Nanobody mutations on an importin N-terminal domain

The surface this nanobody covers is a patch of short helical side chains, mostly alanine, valine and isoleucine, bordered by acidic residues and loops with accessible backbone. It belongs to an importin N-terminal domain-containing protein from Digenea, and the sequence shown may be just one domain of that protein.

Target: MDATAESVASAFAVVLGQEQGDRRLAEQRLTALEVLDSYPIVLANLTTDEQVAVGIRQLAAITLKQYVYNHWSETECPNFKPPQPSDEKPTTEL

Starting nanobody (VHH): QVQLVESGGGLVQVGGSLRLSCVVSGSTFSISTVGWYRQAPGKRREMVADINAEGSTNYAGSVKGRFTISRDNAKKTSYLQMNNVKPEDTGVYYCRLRGVNEYWGQGTQVTVSS

Modelled complex:
Amino acid sequence: MDATAESVASAFAVVLGQEQGDRRLAEQRLTALEVLDSYPIVLANLTTDEQVAVGIRQLAAITLKQYVYNHWSETECPNFKPPQPSDEKPTTEL
Amino acid sequence: QVQLVESGGGLVQVGGSLRLSCVVSGSTFSISTVGWYRQAPGKRREMVADINAEGSTNYAGSVKGRFTISRDNAKKTSYLQMNNVKPEDTGVYYCRLRGVNEYWGQGTQVTVSS
């Protein structure tokens, strides 16, 4: 049983309107979960789990891309300027 | 935490109908795949039907056309409608919830009599 993964998925479900709940509280839970070392692993597992709702998998994938971008750019290159002009969120580039 | 409670099992005559229900307590029902499995004495547990969060269904060949799985996310409930039942449908029927984690109910007995 993976309590962290269940917490992330439940919060995502509320944010996406697929489950009842307080969106602000769900976002606060996600902020607290984002500091856990297991967080990117949880996102990767959710992204690939075909028995989980597609909206959850899509949000996990988007969130993981942003997580990698934020942590890679801060750790490897403090002056890194992410690619801009898109209305999509930045992608991780090497 | 998450609990699954099956109901609706019992004795049914060959060719008859029976409706099983699985009520789920927990916040992850709407994002999970729900399945029904059965186990006859001396046999391995086998898949009967499942339904994913988007409503897509799969059926074992032995029940296709006779059984219908459905779900009601507002009630956190899955149903298995069993029509034209046969002696080989006899067994314990289990509800399975598979989302992030996997959960099973305790099962409900279905006995098909002539």

All structures and binding effects described here are computed predictions, not measurements. Numbering runs sequentially along each chain and follows no antibody scheme. Mutations are always in the nanobody, and target residues are labelled as such.

At the start, CDR1 lies across the middle of the patch, with I31 against target A9, A53 and I56. CDR2 meets target A53 and V54, CDR3 reaches from target E6 to Q51, and framework K76 forms a salt bridge with target E19. Each mutant is made from, and compared with, the best design so far, which I call the template.

1. R96I replaces a CDR3 arginine that only grazes target Q51. Predicted affinity increases, and this mutant becomes the template. I96 has no lasting contact of its own, but the side chain of target Q51 now hydrogen-bonds to nanobody T33 and rests against it, while R98 loses its salt bridge to target D49. Any benefit is probably indirect, perhaps from letting the neighbouring residues settle differently.

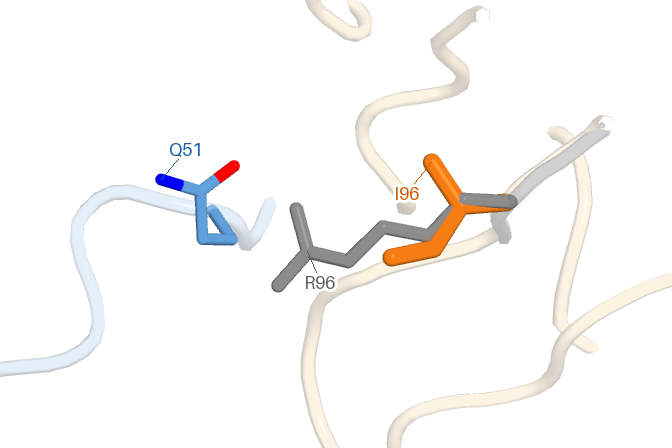
R96I near target Q51, with the old side chain in gray, the new one in orange and target residues in blue. In every panel, a dashed line is a polar contact in that particular model; some don't hold up in repeat predictions, and the text doesn't count them.

2. S30L changes a CDR1 serine that hydrogen-bonds to target E19 and the backbone of target Q18. The mutant ranks lower than the template and is dropped. Leucine leans on target E19 but has no side-chain donor, so the likely cost is leaving this polar edge without its hydrogen-bond partner.

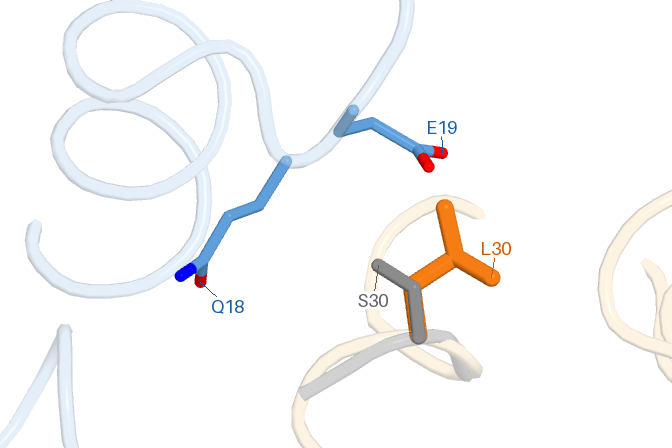
S30L with target Q18 and E19.

3. T28L alters a CDR1 threonine in only marginal contact with target E6 and E19. It scores above the template and is carried forward. L28 lies against target E6, and nanobody N101 now presses on that glutamate too. Glutamate has a nonpolar stretch beneath its charged tip, which the longer leucine presumably covers better than threonine does.

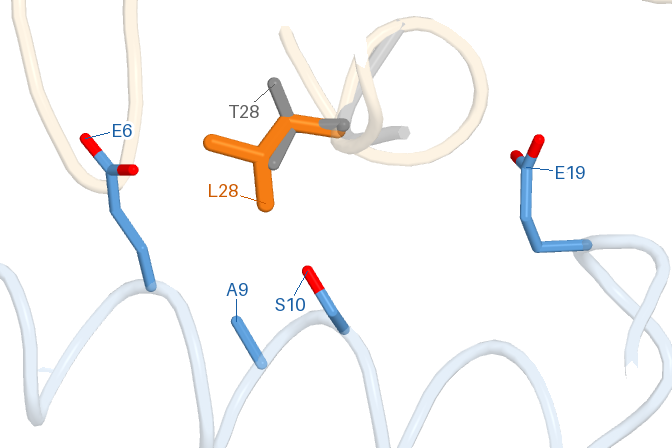
T28L with target E6, A9, S10 and E19.

4. N101K swaps out a CDR3 asparagine that sits against target E6 and hydrogen-bonds to it. Predicted affinity decreases, so N101 stays. A lysine might seem a natural partner for target D2 and E6, yet it hardly reaches either in the model. A long, flexible side chain seems a poor substitute for a short one already placed to bond.

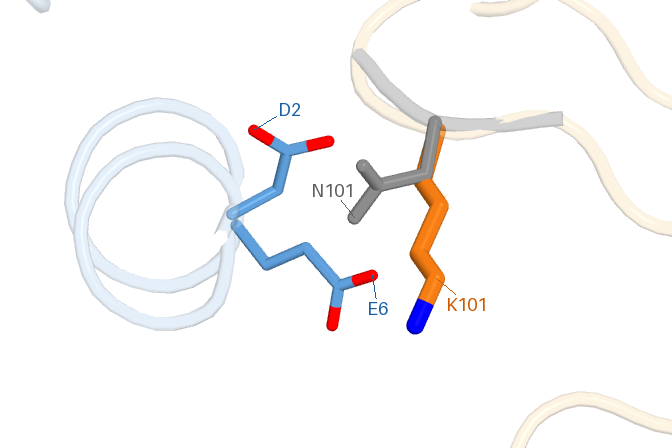
N101K with target D2 and E6.

5. S30N+R98K changes the serine bonded to target E19 and the Q18 backbone, along with the CDR3 arginine resting on target Q51. The pair ranks higher, and both mutations join the template. N30 keeps the serine's hydrogen bonds, and K98 still rests on target Q51. Each preserves the chemistry of its position, but the contacts do not explain the gain, and neither mutation can be credited alone.

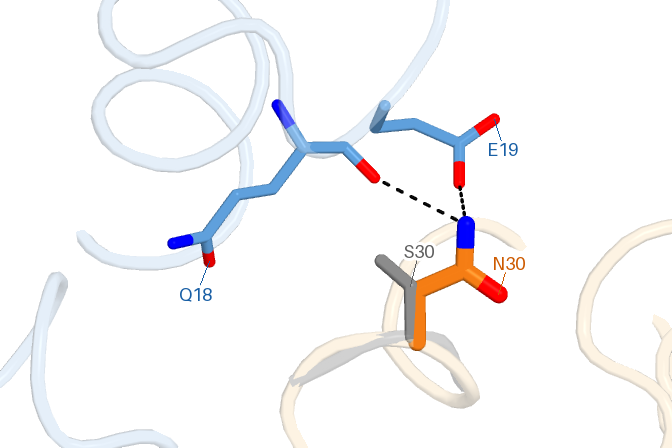
S30N with target Q18 and E19.

6. N101S shortens an asparagine that, in this template, touches target M1 and E6 and hydrogen-bonds to E6 and the target D2 backbone. Predicted affinity is essentially unchanged, and the template is kept. Serine retains the bond and close contact with target E6 but gives up M1 and D2. Nearby, V100 picks up target L46 and loses its backbone hydrogen bond to target D49. This suggests that E6 is the partner that matters most to position 101.

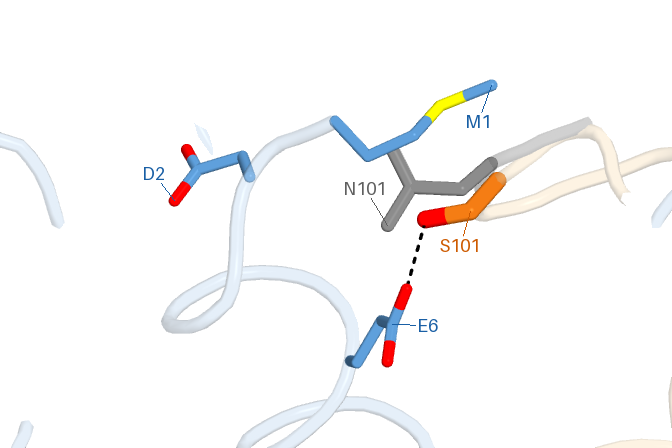
N101S with target M1, D2 and E6.

7. I96R+N101S restores arginine where isoleucine has no stable target contact, and again replaces the asparagine that meets target M1, D2 and E6. It scores about level with the template, which stays as it is. R96 makes no stable contact either, and S101 again holds target E6. Since N101S alone is neutral, position 96 appears to matter little in this background, so the gain in mutant 1 may depend on its surroundings.

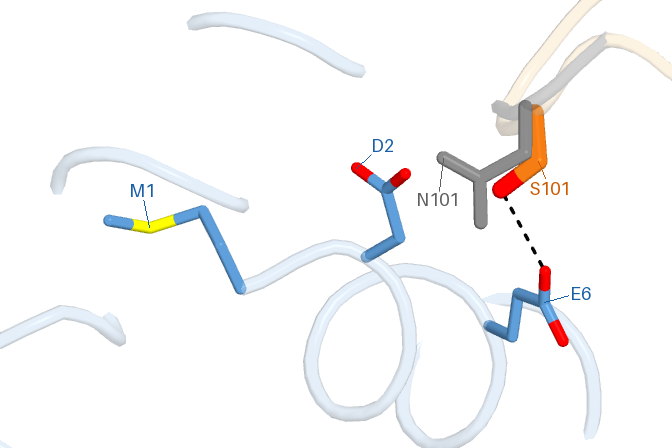
N101S with target M1, D2 and E6, in the mutant that also carries I96R.

8. G99I+N101R adds a side chain to a CDR3 glycine that skims target D49, Q51 and V52, and replaces the asparagine bonded to target D2 and E6. The mutant ranks far lower and is discarded. No reliable binding pose emerges, so its contacts cannot be read. The arginine may share lysine's difficulty at 101, or isoleucine may crowd the loop, but this pair cannot separate the two.

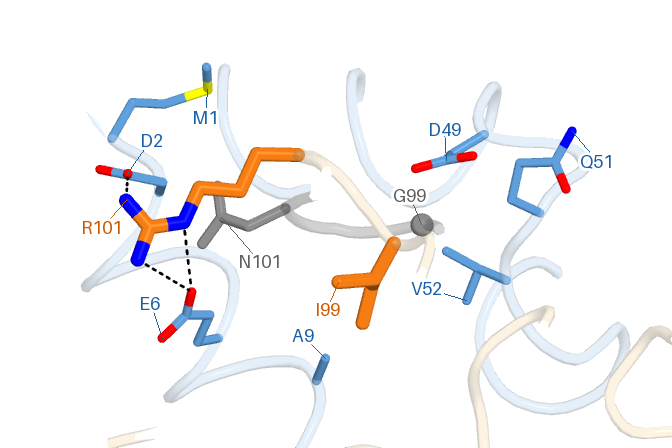
G99I+N101R with target M1, D2, E6, A9, D49, Q51 and V52.

9. G99T changes only that glycine, with its light touch on target D49, Q51 and V52. Predicted affinity decreases sharply, and glycine is retained. Threonine skims the same residues, but its neighbours shift. V100 loses its backbone bond to target D49, and N101 loses target M1 and its bond to the D2 backbone. New contacts of I31 with target A13 and of N101 with target D2 do not make up for this. The loop probably needs glycine's small size or backbone freedom, which would also fit mutant 8.

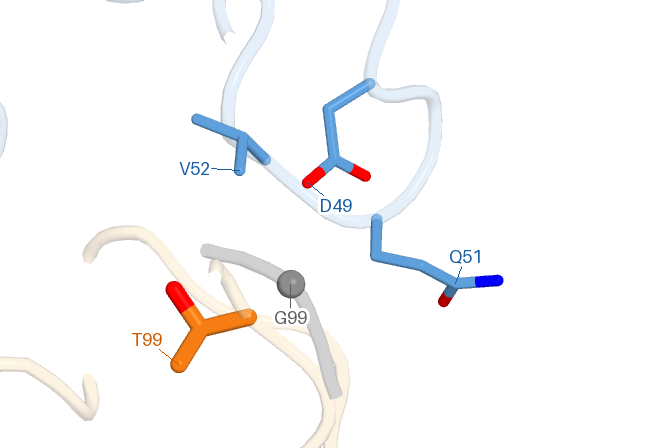
G99T with target D49, Q51 and V52.

10. S32L+E102W enlarges two peripheral residues, a CDR1 serine just brushing target Q51 and a CDR3 glutamate just brushing target M1. It scores far below the template and is not kept. L32 gains contact with target V52, while W102 finds no steady partner. V100 moves off target E6 and onto M1, and N101 loses its hydrogen bonds to target E6 and the D2 backbone. Added bulk at one or both positions seems to loosen CDR3's hold on E6.

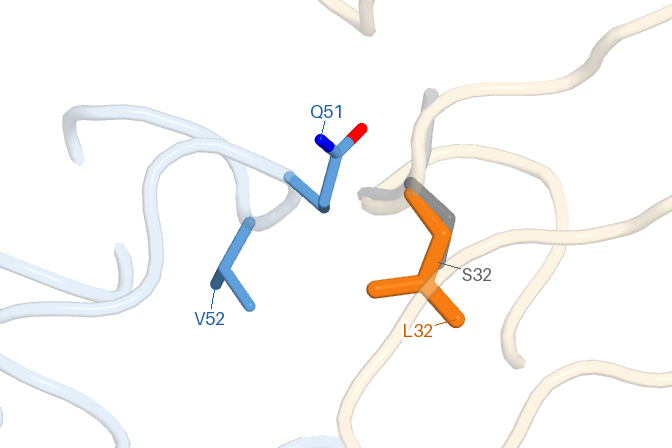
S32L with target Q51 and V52.

11. A53T+E54D acts on CDR2, where nanobody A53 sits against target A53, and nanobody E54 lies on target V54 and hydrogen-bonds to its backbone. The pair ranks lower, leaving the template unchanged. T53 still meets target A53, but D54 loses contact, plausibly because aspartate is a carbon too short. T33 also loses its bond to the target Q51 side chain, V100 its contact with target E6, and N101 its bond to E6, although L28 gains target A9 and N101 presses on target D2. Either mutation could contribute to this rearrangement.

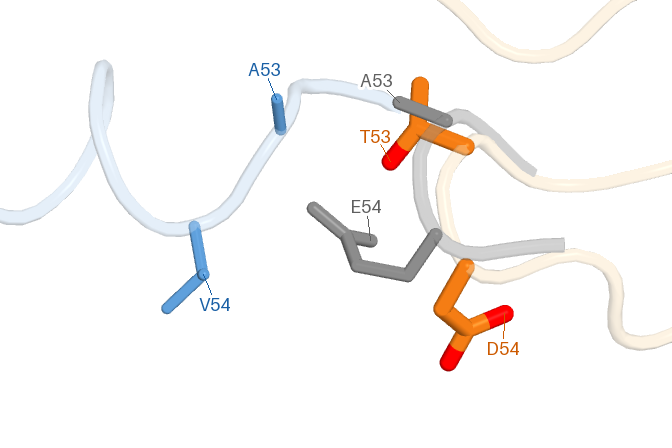
A53T+E54D with target A53 and V54.

12. L28I exchanges the leucine lying against target E6 for its isomer. There is no appreciable change in predicted affinity, and leucine stays. Isoleucine covers the same glutamate. Together with mutant 3, this suggests that a fairly large aliphatic side chain counts for more here than its exact branching.

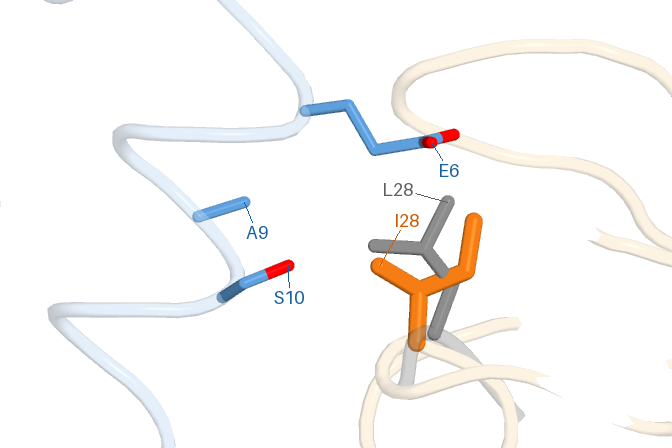
L28I with target E6, A9 and S10.

13. K98D+Y103L replaces the lysine resting on target Q51 and a CDR3 tyrosine that touches target M1 and E6 and hydrogen-bonds to E6. Predicted affinity decreases steeply, and neither mutation is adopted. The complex cannot be modelled with confidence. Aspartate would bring negative charge near target D49, and leucine cannot supply tyrosine's hydroxyl, so both are plausible causes.

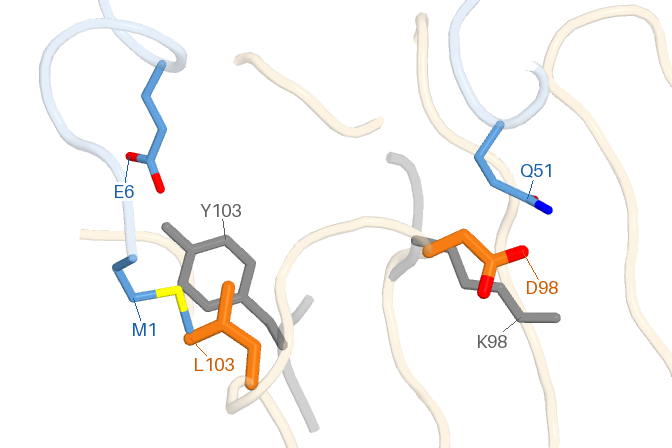
K98D+Y103L laid onto the template's pose, with target M1, E6 and Q51.

14. E102Q removes the charge from the glutamate that barely reaches target M1. The mutant ranks about even with the template, so E102 remains. Glutamine has no persistent target contact. The charge at this position appears unimportant, even beside an acidic surface, probably because the side chain lies outside the interface.

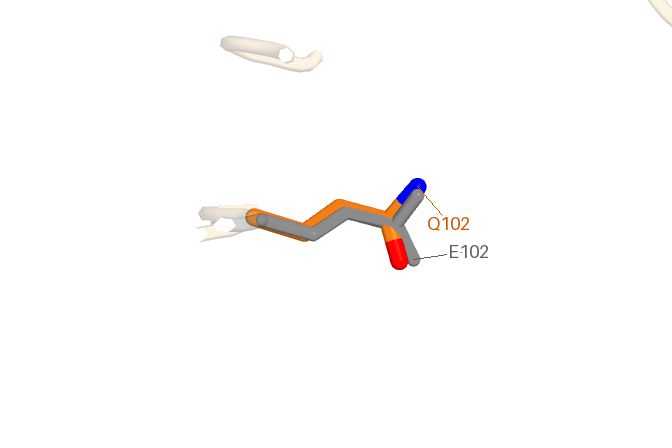
E102Q, with no target residue close enough to be drawn.

15. A53W+K98Y puts aromatic rings in place of the alanine against target A53 and the lysine against target Q51. It scores well below the template, by a large margin, and is set aside. There is no trustworthy pose to inspect. Tryptophan may be too big for a spot where two alanines meet, but the tyrosine could be responsible as well.

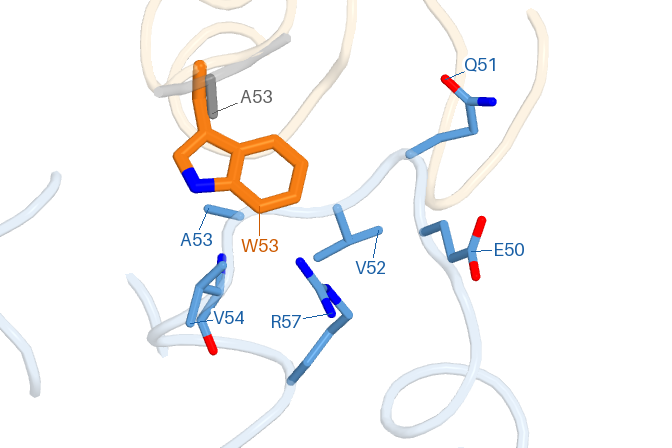
A53W laid onto the template's pose, with target E50, Q51, V52, A53, V54 and R57.

16. S32D+E102Y revisits the serine and glutamate at the fringes of target Q51 and M1, respectively. This combination ranks far lower and is not carried forward. The prediction gives no dependable binding arrangement. As in mutant 10, a change at 32 comes with an aromatic at 102, so it remains unclear whether serine is needed at 32, a ring is unwelcome at 102, or both.

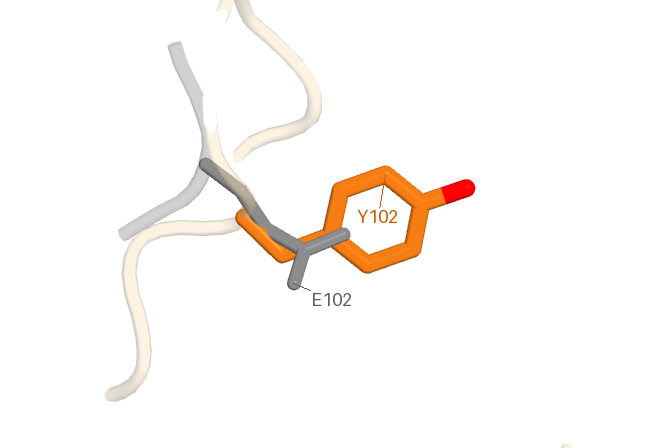
E102Y laid onto the template's pose, with no target residue close enough to be drawn.

17. N101D turns the amide that meets target M1, D2 and E6 into a carboxylate of nearly the same shape. Predicted affinity decreases greatly, and asparagine is kept. No convincing pose is found. Aspartate cannot donate a side-chain hydrogen bond to target E6 and would likely be repelled by both E6 and D2. A short, neutral donor is the description that fits everything tried at 101.

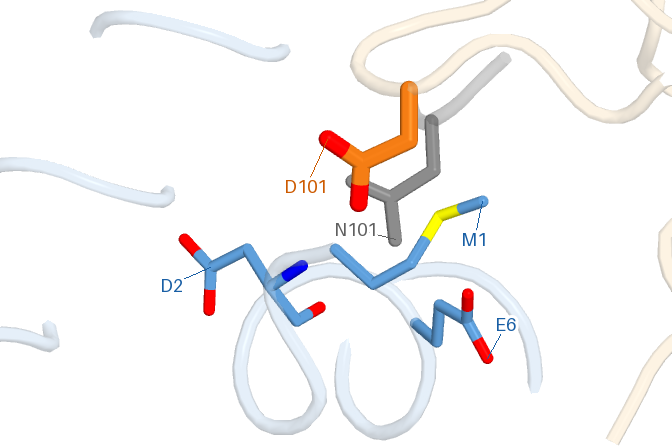
N101D laid onto the template's pose, with target M1, D2 and E6.

18. S27M replaces a CDR1 serine that hydrogen-bonds to target S10. It scores much the same as the template and is not adopted. Methionine loses the bond but lies along target S10 and E19. The added surface contact seems roughly to repay the lost polar interaction.

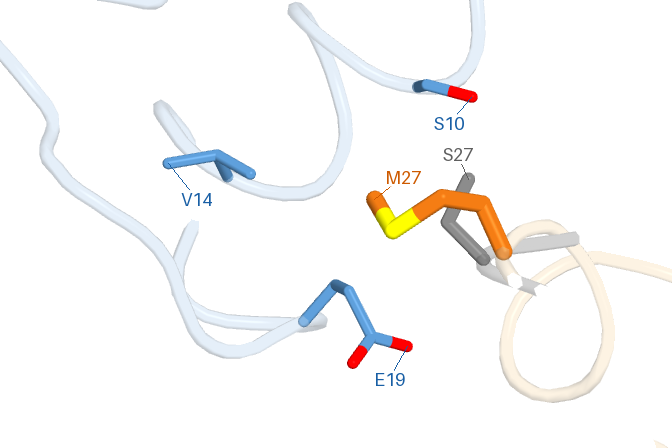
S27M with target S10, V14 and E19.

19. E54Y changes the CDR2 glutamate that rests on target V54 and bonds to its backbone. The mutant scores far below the template, and E54 stays. Its pose is too uncertain to interpret. Considered with D54 in mutant 11, the result suggests that glutamate has the right reach to accept a backbone hydrogen bond, which a bulky ring may be unable to reproduce.

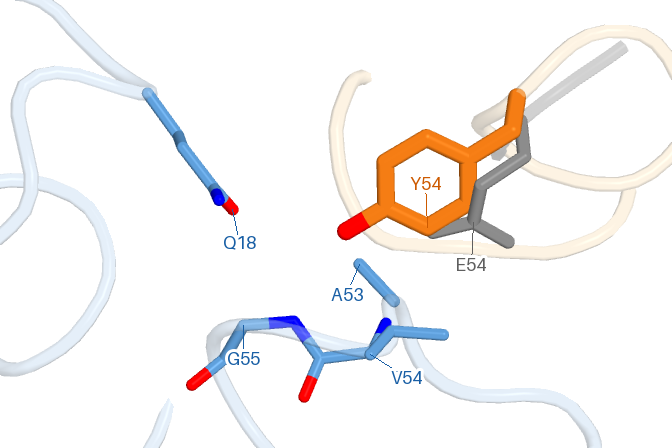
E54Y laid onto the template's pose, with target Q18, A53, V54 and G55.

The best design overall comes from mutant 5 and carries T28L+S30N+R96I+R98K. It ranks far higher than the starting nanobody, and its interface is predicted with confidence.

Final nanobody: QVQLVESGGGLVQVGGSLRLSCVVSGSLFNISTVGWYRQAPGKRREMVADINAEGSTNYAGSVKGRFTISRDNAKKTSYLQMNNVKPEDTGVYYCILKGVNEYWGQGTQVTVSS

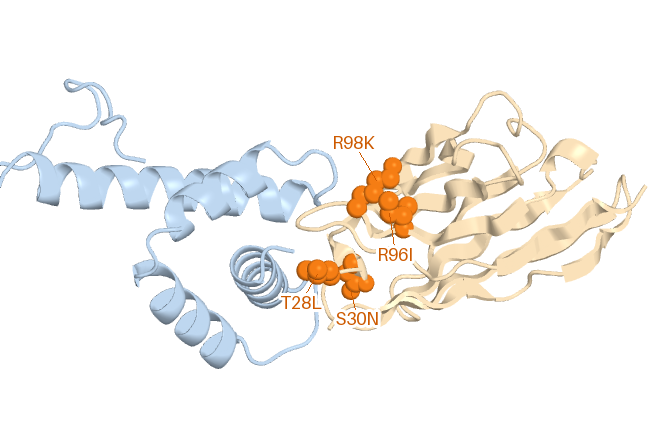
The whole final complex, with the target in pale blue, the nanobody in pale orange and the side chains that differ from the start as orange spheres.

So what does this target want? The predictions favor a nonpolar centre surrounded by well-placed hydrogen bonds. In the model, nanobody I31 covers target A9, A53 and I56, V100 covers target A5, E6 and A9, and T33 bonds to the backbone and side chain of target Q51. Framework K76 pairs with target E19. These four positions are never mutated, so their importance is inferred from contacts alone.

Around target E6, the predictions favor leucine or isoleucine at nanobody position 28 and asparagine or serine at 101, with Y103 adding a further hydrogen bond. Target Q18 and E19 are best met by a small polar donor at 30, and target V54 by glutamate at 54. Position 99 does best as glycine. Alanine at 53, serine at 32 and lysine or arginine at 98 are the cautious choices, though the evidence there comes from paired mutations. There is some latitude at 27 and 96, and glutamine is tolerated at 102.

The predictions argue against either charge at 101, leucine at 30, a branched side chain at 99 and tyrosine at 54. Every mutant that introduces an aromatic ring also ranks far lower, though most carry a second change. On this surface, predicted affinity holds up best when the hydrogen bonds to target E6, Q18, E19 and V54 are preserved and CDR3 keeps its shape.